Redesigning an antibody Fv against a YegP family protein, one variant at a time

The target is a YegP family protein from the Bacteroidota/Chlorobiota group.

Target sequence: MKNPKFQIYTGANKKVYFRLKSGNGQVVLQSQGYKTKAGAKAGVASVKTHARSVKNFDVKQSKNGKYHFNLISKNKQIVGSSQMYTEKRGCNNGMGAVKKNASSKIEDLT

Starting antibody Fv, with residues numbered sequentially along each chain: VH: QVQLQESGPGLVAPSQSLSITCTVSGFSLTSYDVNWVRQPPGKGLEWLGMILNDGDTAYNSALKSRLSISKDNSKSQVFLKMNSLHTDDTARYYCARYEKMRLDYWGQGTTLTVSS VL: DIVLTQSPASLSASVGETVTITCRASGNVYIDLAWYQQKQGKSPQLLVYYASTLADGVPSRFSGSGSGTQYSLKINSLQPEDFGSYYCQHSYKSPITFGGGTKLEIK

Structure prediction before any mutation:
Amino acid sequence: MKNPKFQIYTGANKKVYFRLKSGNGQVVLQSQGYKTKAGAKAGVASVKTHARSVKNFDVKQSKNGKYHFNLISKNKQIVGSSQMYTEKRGCNNGMGAVKKNASSKIEDLT
Amino acid sequence: QVQLQESGPGLVAPSQSLSITCTVSGFSLTSYDVNWVRQPPGKGLEWLGMILNDGDTAYNSALKSRLSISKDNSKSQVFLKMNSLHTDDTARYYCARYEKMRLDYWGQGTTLTVSS
Amino acid sequence: DIVLTQSPASLSASVGETVTITCRASGNVYIDLAWYQQKQGKSPQLLVYYASTLADGVPSRFSGSGSGTQYSLKINSLQPEDFGSYYCQHSYKSPITFGGGTKLEIK
Repeated sequence: MKNPKFQIYTGANKKVYFRLKSGNGQVVLQSQGYKTKAGAKAGVASVKTHARSVKNFDVKQSKNGKYHFNLISKNKQIVGSSQMYTEKRGCNNGMGAVKKNASSKIEDLT
Repeated sequence: QVQLQESGPGLVAPSQSLSITCTVSGFSLTSYDVNWVRQPPGKGLEWLGMILNDGDTAYNSALKSRLSISKDNSKSQVFLKMNSLHTDDTARYYCARYEKMRLDYWGQGTTLTVSS
Repeated sequence: DIVLTQSPASLSASVGETVTITCRASGNVYIDLAWYQQKQGKSPQLLVYYASTLADGVPSRFSGSGSGTQYSLKINSLQPEDFGSYYCQHSYKSPITFGGGTKLEIK
């Protein structure tokens, strides 16, 4: 698959997740586990809403100098998290990819 | 610092029961799932089961009738119980933390030998 | 249950060589595929998750790829510390299963 998309899926731990894949197939945002598919779908809608503003991206730097970001909702809950990046530029590009692809279609793998 | 450490009896006779404790630190059992994996000598890894952050469990279907996984969140301990031991249950037993589709931290493992 | 078949079961290689290990799934795992390294006498350690994302601290000479049912782990410019066993593992659905392993030995 080369088109960007959200995927909703049920993990081996019985929780429902979503992830956002960019056009090159990389996972640029990963959700927490939800108890229901409806919760995961609401999380996808939250990404669409909150990724519009750079203020909703919270960039963190670990003690070893790596970067990641969280997409934060208006009530300060984490909607999704990125992978770890070795450089700030990679982290910034990841945030751009989330913003660019936040309106992607959902592939329901449940 | 995330750590998991297994402790168990070492040597057990056939037909008896195994009880192994996984003691965790650096994370809460109410936030993360924990898995049990075993490895017979010279062989590969076999998933035994998991206990979820909310206390629900899942088991390897071939072993389900003999396995029980439980935990004590306040003591940061996860328990593996296996009944009706056979010599084929001889293995190194690991607990590992589950994080978003992967086992990111593993204990050092504890060896169980089932022998008469 | 999804069965993971690793190939080869063992291989010998020299320091500096490039090696590729494959993992074939009996059903689609949708990139929910991880790779672990296990050195003799030690616990497994996570190398790769989501098929191609390196775990923190893993050298860039390791790379993962694949989708659907076909996945690979590539090690460029093999180092002495890379010898050991490698396992693929999926978490797409219950039960979690591992590949049979690949033993990488020094030639």

Every structure and every outcome described here comes from a computational prediction; none of it has been measured in the laboratory.

The first variant joins two edits, heavy-chain D33G + light-chain D32E. It underperforms the start by a wide margin in silico, so the start remains the running best. Heavy-chain D33, in CDR-H1, hydrogen-bonds to target N13 and forms a salt bridge with target K15. Light-chain D32, in CDR-L1, forms a salt bridge with target R19. Glycine has no side chain to replace the first acid, while glutamate keeps the charge of the second on a longer side chain. Losing the charge opposite K15 may be costly, but the edits are not separated, and the model settles on no reliable pose from which to read new contacts.

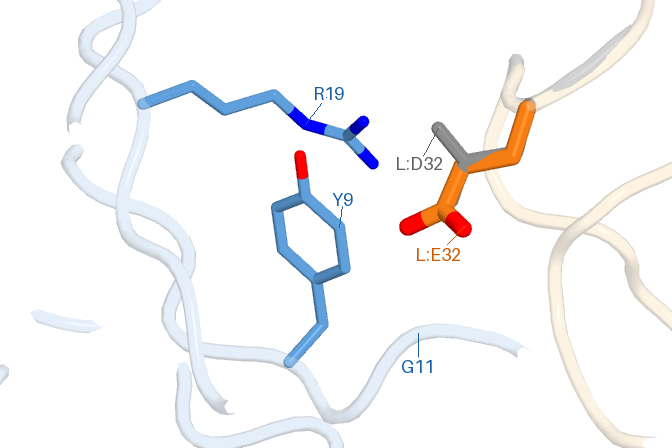
Light-chain D32E near target residues Y9, G11 and R19, with the old side chain in gray, the new one in orange and the target in blue, and the variant laid onto the earlier design's pose. Only one of the repeated predictions is pictured each time, with dashes for its possible hydrogen bonds; the discussion ignores those that don't recur across predictions.

The second variant carries heavy-chain M50L + N53W, both in CDR-H2. Its predicted binding is greatly reduced, and the start stays in place. Before the edits, M50 packs against target N13 and N53 hydrogen-bonds to target K15. Leucine is still hydrophobic, whereas tryptophan is far bulkier than asparagine, so crowding at position 53 is a plausible cause. It remains a guess, since the edits come together and the predicted complex is too uncertain to show what either new residue does.

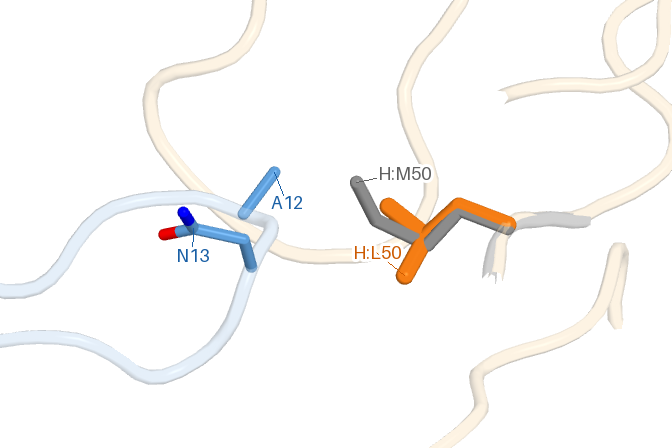
Heavy-chain M50L near target residues A12 and N13, with the variant laid onto the earlier design's pose.

Next comes a single edit in CDR-L2, light-chain Y50F, which removes one hydroxyl group and keeps the aromatic ring. This variant underperforms the start in silico and is not carried forward. Y50 both packs on target Q30 and hydrogen-bonds to it; F50 keeps the packing but not the hydrogen bond. Elsewhere, heavy-chain K100 gains packing on target Q32. The lost polar contact probably outweighs that gain in this version of the binder.

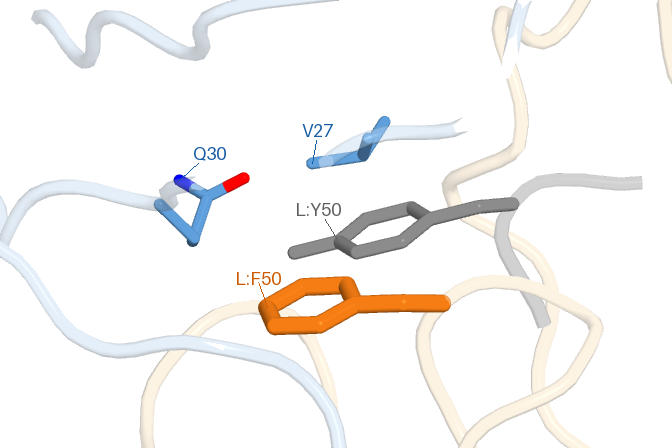
Light-chain Y50F near target residues V27 and Q30.

The same loop is edited again with light-chain Y50R + D56N. Predicted binding is reduced, and the start is still the running best. R50 leaves Q30 and only grazes target S81 and S82, while N56 has no lasting contact in place of D56's hydrogen bond to target N64. The whole pose shifts too: heavy-chain N53 loses its hydrogen bond to K15, M101 moves from target Y9 to Q30, and light-chain Y30 comes away from target L109. Heavy-chain L52 and D56 now pack on target K14. Swapping a ring for a long charged chain may drive the shift, though D56N could contribute.

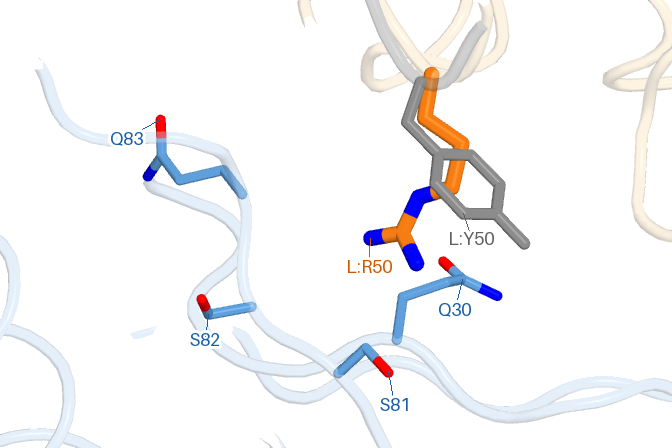
Light-chain Y50R near target residues Q30, S81, S82 and Q83, with the old binder laid onto the new pose.

The fifth variant has one edit in CDR-H2, heavy-chain L52F. It falls far behind the start in silico, so nothing is carried forward. L52 packs on target N13, alongside M50. Phenylalanine is also hydrophobic but larger, which suggests that size, not greasiness, is the problem here. The model gives no dependable placement for F52, so this cannot be checked against its contacts.

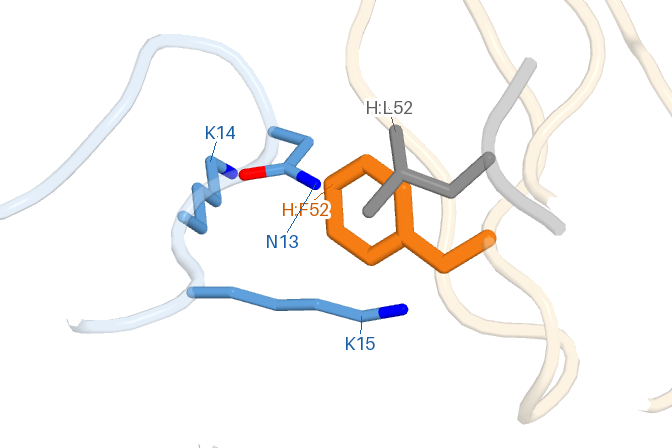
Heavy-chain L52F near target residues N13, K14 and K15.

The next edit is light-chain Y30H in CDR-L1. This variant outperforms the start in silico and becomes the running best, so H30 is carried forward. Y30 hydrogen-bonds to target R19 through its own backbone and packs on target L109 with its side chain. H30 does both as well. The listed contacts therefore do not explain the gain; they show only that a smaller, more polar ring can hold the same place.

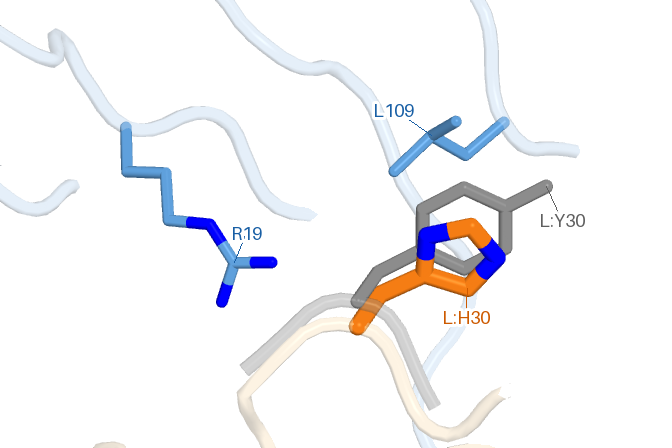
Light-chain Y30H near target residues R19 and L109.

On that background, two light-chain edits are tried together: Y50M in CDR-L2 + S94Y in CDR-L3. Predicted binding is reduced, and the Y30H design remains the running best. Y50 here packs on target V27 and Q30 and hydrogen-bonds to Q30; M50 keeps only V27. Y94 packs on target A12, which S94 hardly touched, and neighboring Y92 gains packing on Y9. Light-chain D56 loses a salt bridge with target K66. Methionine cannot replace the tyrosine's polar group, a likely part of the loss, but the role of S94Y is not isolated.

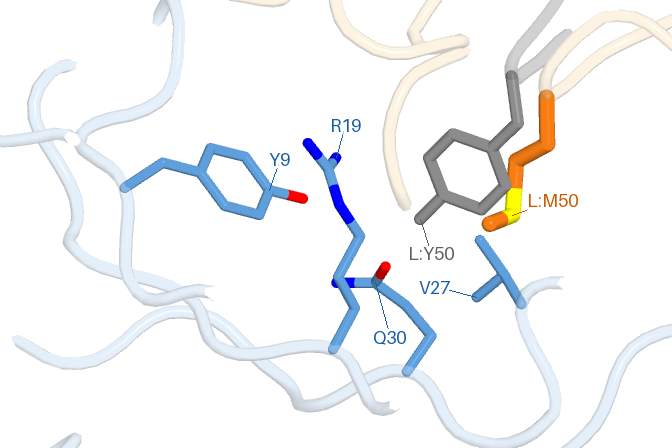
Light-chain Y50M near target residues Y9, R19, V27 and Q30.

Attention moves to CDR-H3 with heavy-chain K100Q + M101H. The variant underperforms the running best in silico, which stays as it was. K100 packs on target Q30, but Q100 makes only slight contact with Y17 and the Q30 to Q32 stretch. M101 packs on Y9, G11 and Y17; H101 packs on Y9 alone, adding a hydrogen bond to it. On the light chain, S94 gains packing on A12, while D56 loses its salt bridge with K66 and Y92 its hydrogen bond to the backbone of L109. Trading a flexible hydrophobic side chain for a polar ring probably costs packing, though the two edits cannot be told apart.

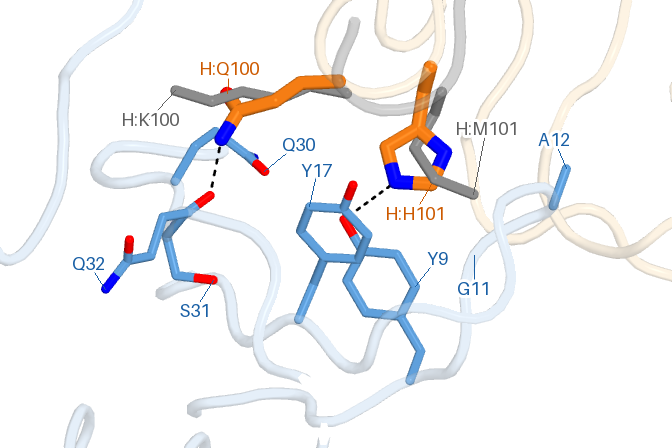
Heavy-chain M101H and K100Q near target residues Y9, G11, A12, Y17, Q30, S31 and Q32.

The following variant makes one edit in CDR-L3, light-chain S91I. Its predicted binding is reduced, leaving the running best unchanged. S91 forms a backbone-to-backbone hydrogen bond with target A12; I91 loses it and makes only a faint contact there. Light-chain I31 gains packing on V27 and S94 on A12, but Y92 loses its bond to the backbone of L109. The bulkier side chain may keep the two backbones from meeting.

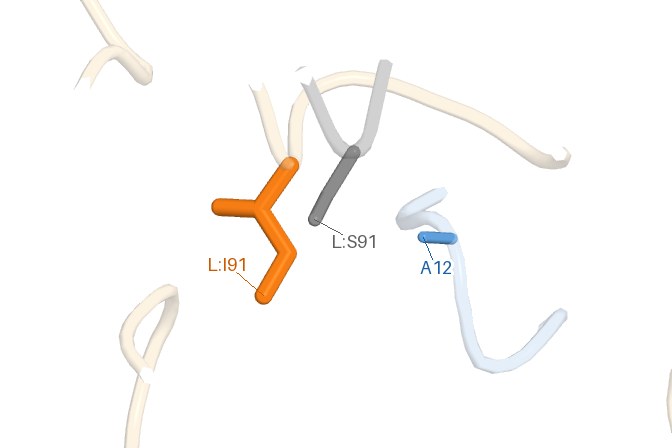
Light-chain S91I near target residue A12.

Two light-chain edits follow, D32E + S91R. This variant does far worse than the running best in silico and is set aside. At stake are the salt bridge from D32 to R19 and the backbone pairing of S91 with A12. E32 keeps its negative charge; R91 puts a long, charged side chain where a very small one was, and that bulk may be the trouble. With no trustworthy pose, the blame cannot be divided between them.

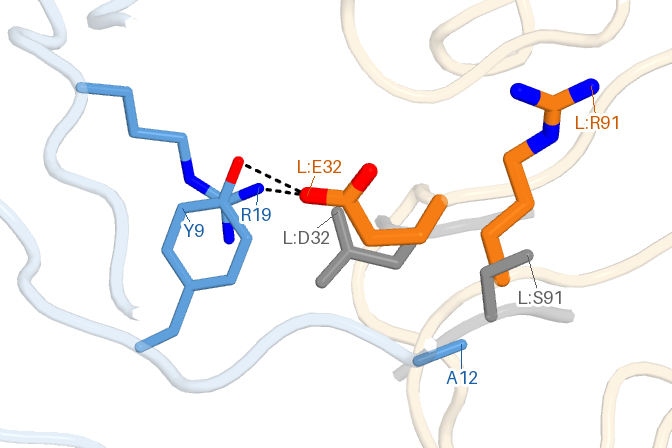
Light-chain D32E and S91R near target residues Y9, A12 and R19.

Position 91 is then edited alone, as light-chain S91F. Predicted binding is again greatly reduced, and the Y30H design is still the running best. Phenylalanine is hydrophobic and uncharged, yet it is much larger than serine, so a limit on size is the simplest inference. Whether F91 keeps the backbone bond to A12 cannot be said, because the model does not place the binder with confidence.

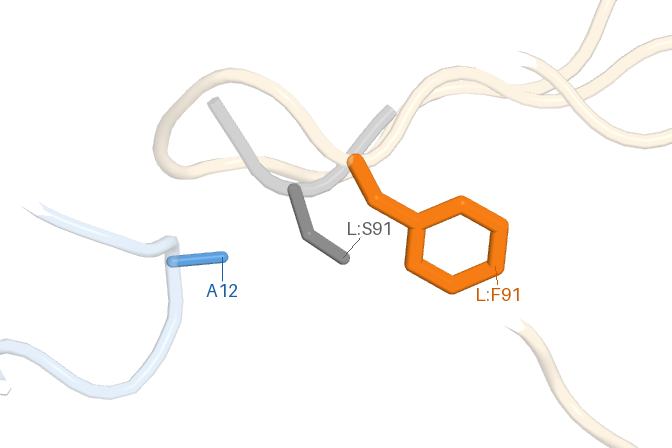
Light-chain S91F near target residue A12.

The next single edit is heavy-chain M50E in CDR-H2. It underperforms the running best by a large margin in silico and is dropped. M50 packs on target N13 through a flexible, uncharged side chain. Glutamate is of similar length but carries a negative charge, which is probably ill suited to a packed contact with a neutral residue. No credible pose emerges to show where E50 goes.

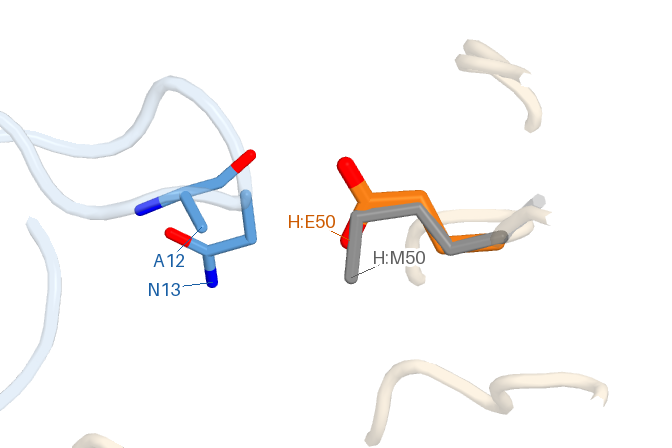
Heavy-chain M50E near target residues A12 and N13.

CDR-H2 is edited once more, with heavy-chain D54Q + D56S. Predicted binding drops sharply, and the running best stays put. D54 has no lasting contact with the target beforehand, whereas D56 forms a salt bridge with target K14. Both edits remove a negative charge facing a lysine-rich surface, which may be what hurts. Their separate shares are unknown, and the resulting pose is too unsure to interpret.

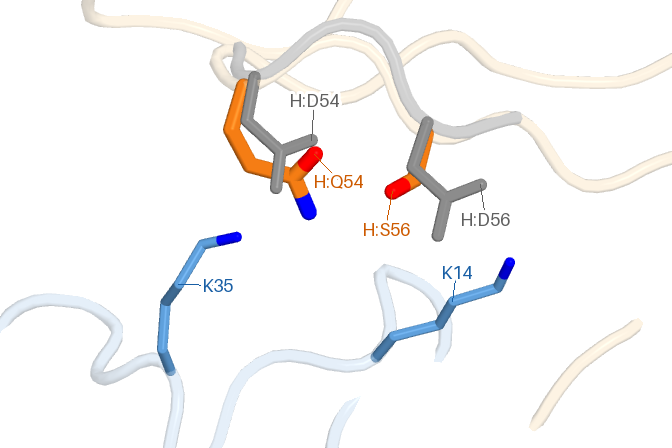
Heavy-chain D54Q and D56S near target residues K14 and K35, with the variant laid onto the earlier design's pose.

Now heavy-chain A58L in CDR-H2 is paired with K100N in CDR-H3. The variant outperforms the running best in silico and replaces it, so L58 and N100 join H30. A58 scarcely reaches K14, but L58 packs on both N13 and K14. K100 packs on Q30; N100 instead hydrogen-bonds to Y9, packs on Y17 and hydrogen-bonds to the backbone of S31. Light-chain D56 gains packing on target M84. In exchange, heavy-chain D56 loses its salt bridge with K14, and T57 loses the hydrogen bond its backbone made there. The added packing and polar contacts plausibly outweigh these losses, but neither edit can claim the gain alone.

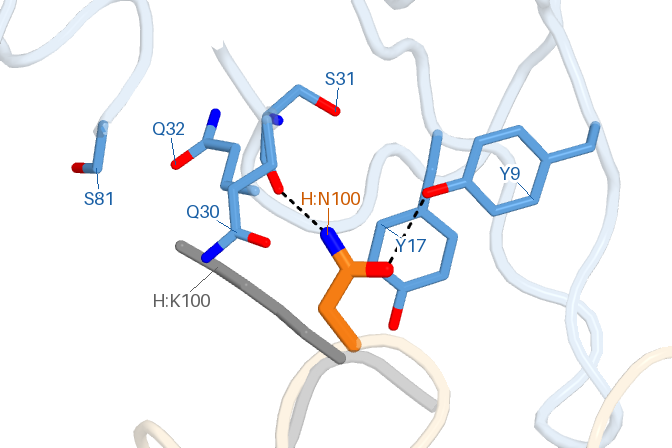
Heavy-chain K100N near target residues Y9, Y17, Q30, S31, Q32 and S81.

From this new background, the next edit is light-chain I31H in CDR-L1. It underperforms the running best in silico and is not kept. I31 packs on R19, while H31 gives that up for a hydrogen bond to target K21. Light-chain T53 also loses its packing on Q83, and D56 its hydrogen bond to N64. A polar ring seems a poor substitute for a hydrophobic side chain here, even with a new hydrogen bond.

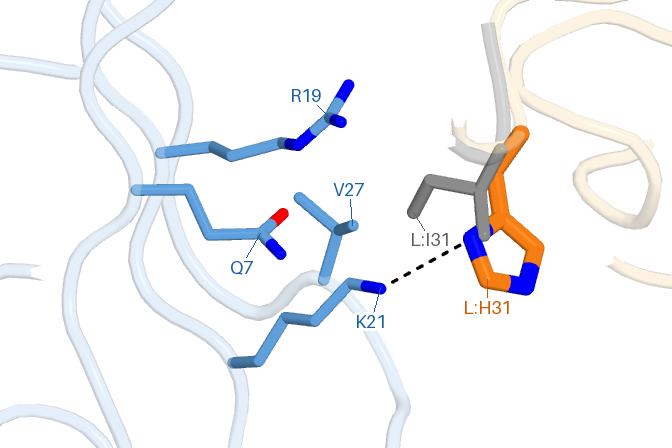
Light-chain I31H near target residues Q7, R19, K21 and V27.

Heavy-chain M101F, in CDR-H3, is tried alone. Predicted binding is greatly reduced, and the running best holds. M101 packs on Y9 and G11; F101 packs on Y9 and Y17 instead. Next to it, N100 loses all its listed contacts: the hydrogen bond to Y9, the packing on Y17 and the hydrogen bond to the backbone of S31. The rigid, bulky ring probably displaces its neighbor.

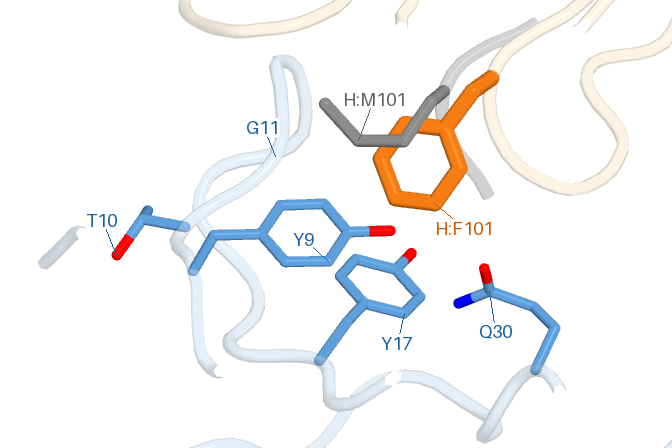
Heavy-chain M101F near target residues Y9, T10, G11, Y17 and Q30.

Both CDR-H3 positions change in the next variant, heavy-chain N100Q + M101H. It falls well short of the running best in silico, so N100 and M101 remain. Q100 keeps the hydrogen bond to the backbone of S31 but loses Y9 and Y17. H101 packs on both those tyrosines and hydrogen-bonds to Y9, without M101's contact with G11. On the light chain, I31 loses R19, Y50 loses V27 and D56 loses M84. Glutamine has the same polar group as asparagine on a longer chain, so length may matter, but the edits are not separated.

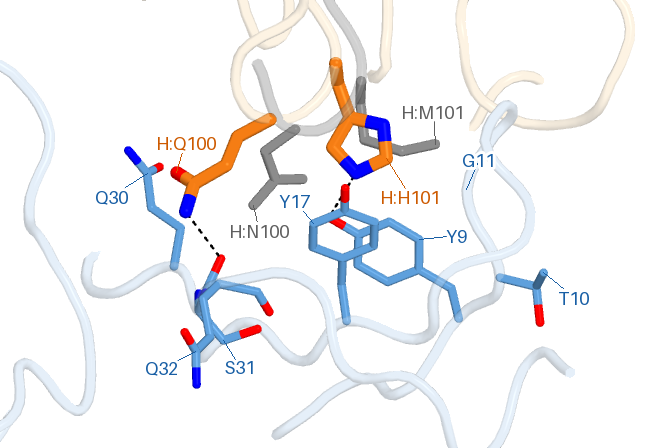
Heavy-chain N100Q and M101H near target residues Y9, T10, G11, Y17, Q30, S31 and Q32.

The next variant returns to CDR-L2 with light-chain Y50F + D56N. It outperforms the running best in silico and takes its place, carrying F50 and N56 forward. F50 keeps the packing on V27 and Q30 but loses the hydrogen bond to Q30. N56 keeps the packing on M84 but loses the hydrogen bond to N64. Fewer polar contacts and a better prediction do not fit together easily, and the contacts do not explain the gain. Y50F alone reduced predicted binding on the starting background, so D56N, the altered surroundings or the pairing may matter.

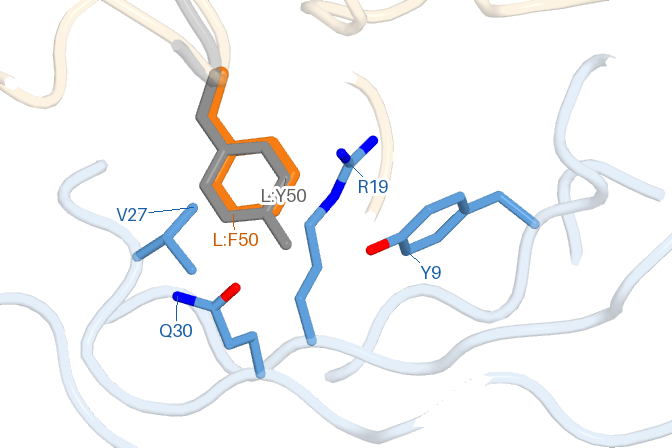
Light-chain Y50F near target residues Y9, R19, V27 and Q30.

That variant is the best design of the series, and it is predicted to be far better than the start. It differs by heavy-chain A58L and K100N and light-chain Y30H, Y50F and D56N.

Final design: VH: QVQLQESGPGLVAPSQSLSITCTVSGFSLTSYDVNWVRQPPGKGLEWLGMILNDGDTLYNSALKSRLSISKDNSKSQVFLKMNSLHTDDTARYYCARYENMRLDYWGQGTTLTVSS VL: DIVLTQSPASLSASVGETVTITCRASGNVHIDLAWYQQKQGKSPQLLVYFASTLANGVPSRFSGSGSGTQYSLKINSLQPEDFGSYYCQHSYKSPITFGGGTKLEIK

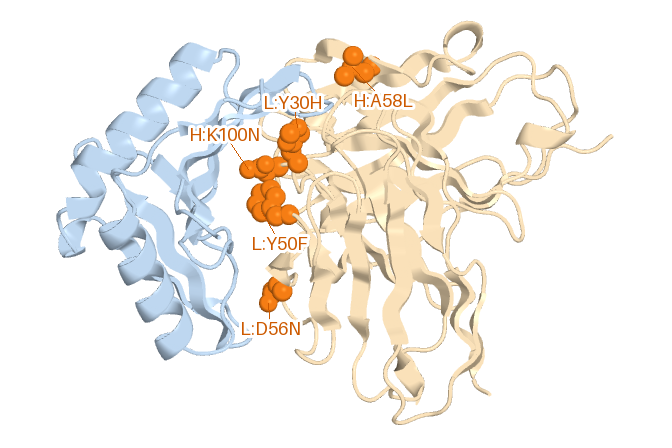
The whole final complex, with the target in pale blue, the binder in pale orange and the side chains that differ from the start as orange spheres.

Taken together, the predictions favor a binder that meets this target with compact hydrophobic side chains at the center and well-placed polar groups around them. On the heavy chain, M50, L52 and L58 pack around target N13. A charge at 50 and a larger ring at 52 are both predicted to be very costly, while leucine at 58 appears only in an improved pair. In CDR-H3, the predictions favor a flexible methionine at 101, against Y9 and G11, over histidine or phenylalanine. Asparagine at 100 looks well suited to Y9, Y17 and S31, though it was never tested alone.

The target's basic residues call for acids: heavy-chain D33 faces K15 and light-chain D32 faces R19. Edits there fared badly, but always in company, so this advice is tentative. The salt bridge from heavy-chain D56 to K14 seems less essential, since an improved design does without it.

On the light chain, position 91 wants a small residue that lets the backbones pair at A12; isoleucine, phenylalanine and arginine all did worse, the last alongside another edit. Position 31 favors a hydrophobic side chain against R19, and position 30 accepts histidine beside L109. Position 50 favors an aromatic ring over V27 and Q30, but the choice between tyrosine and phenylalanine depends on what surrounds it, including perhaps the residue at 56. The broad caution is to avoid bulk where the fit is close and not to count contacts alone: a new hydrogen bond did not rescue histidine at light-chain 31 or heavy-chain 101, and the final design improved while losing two.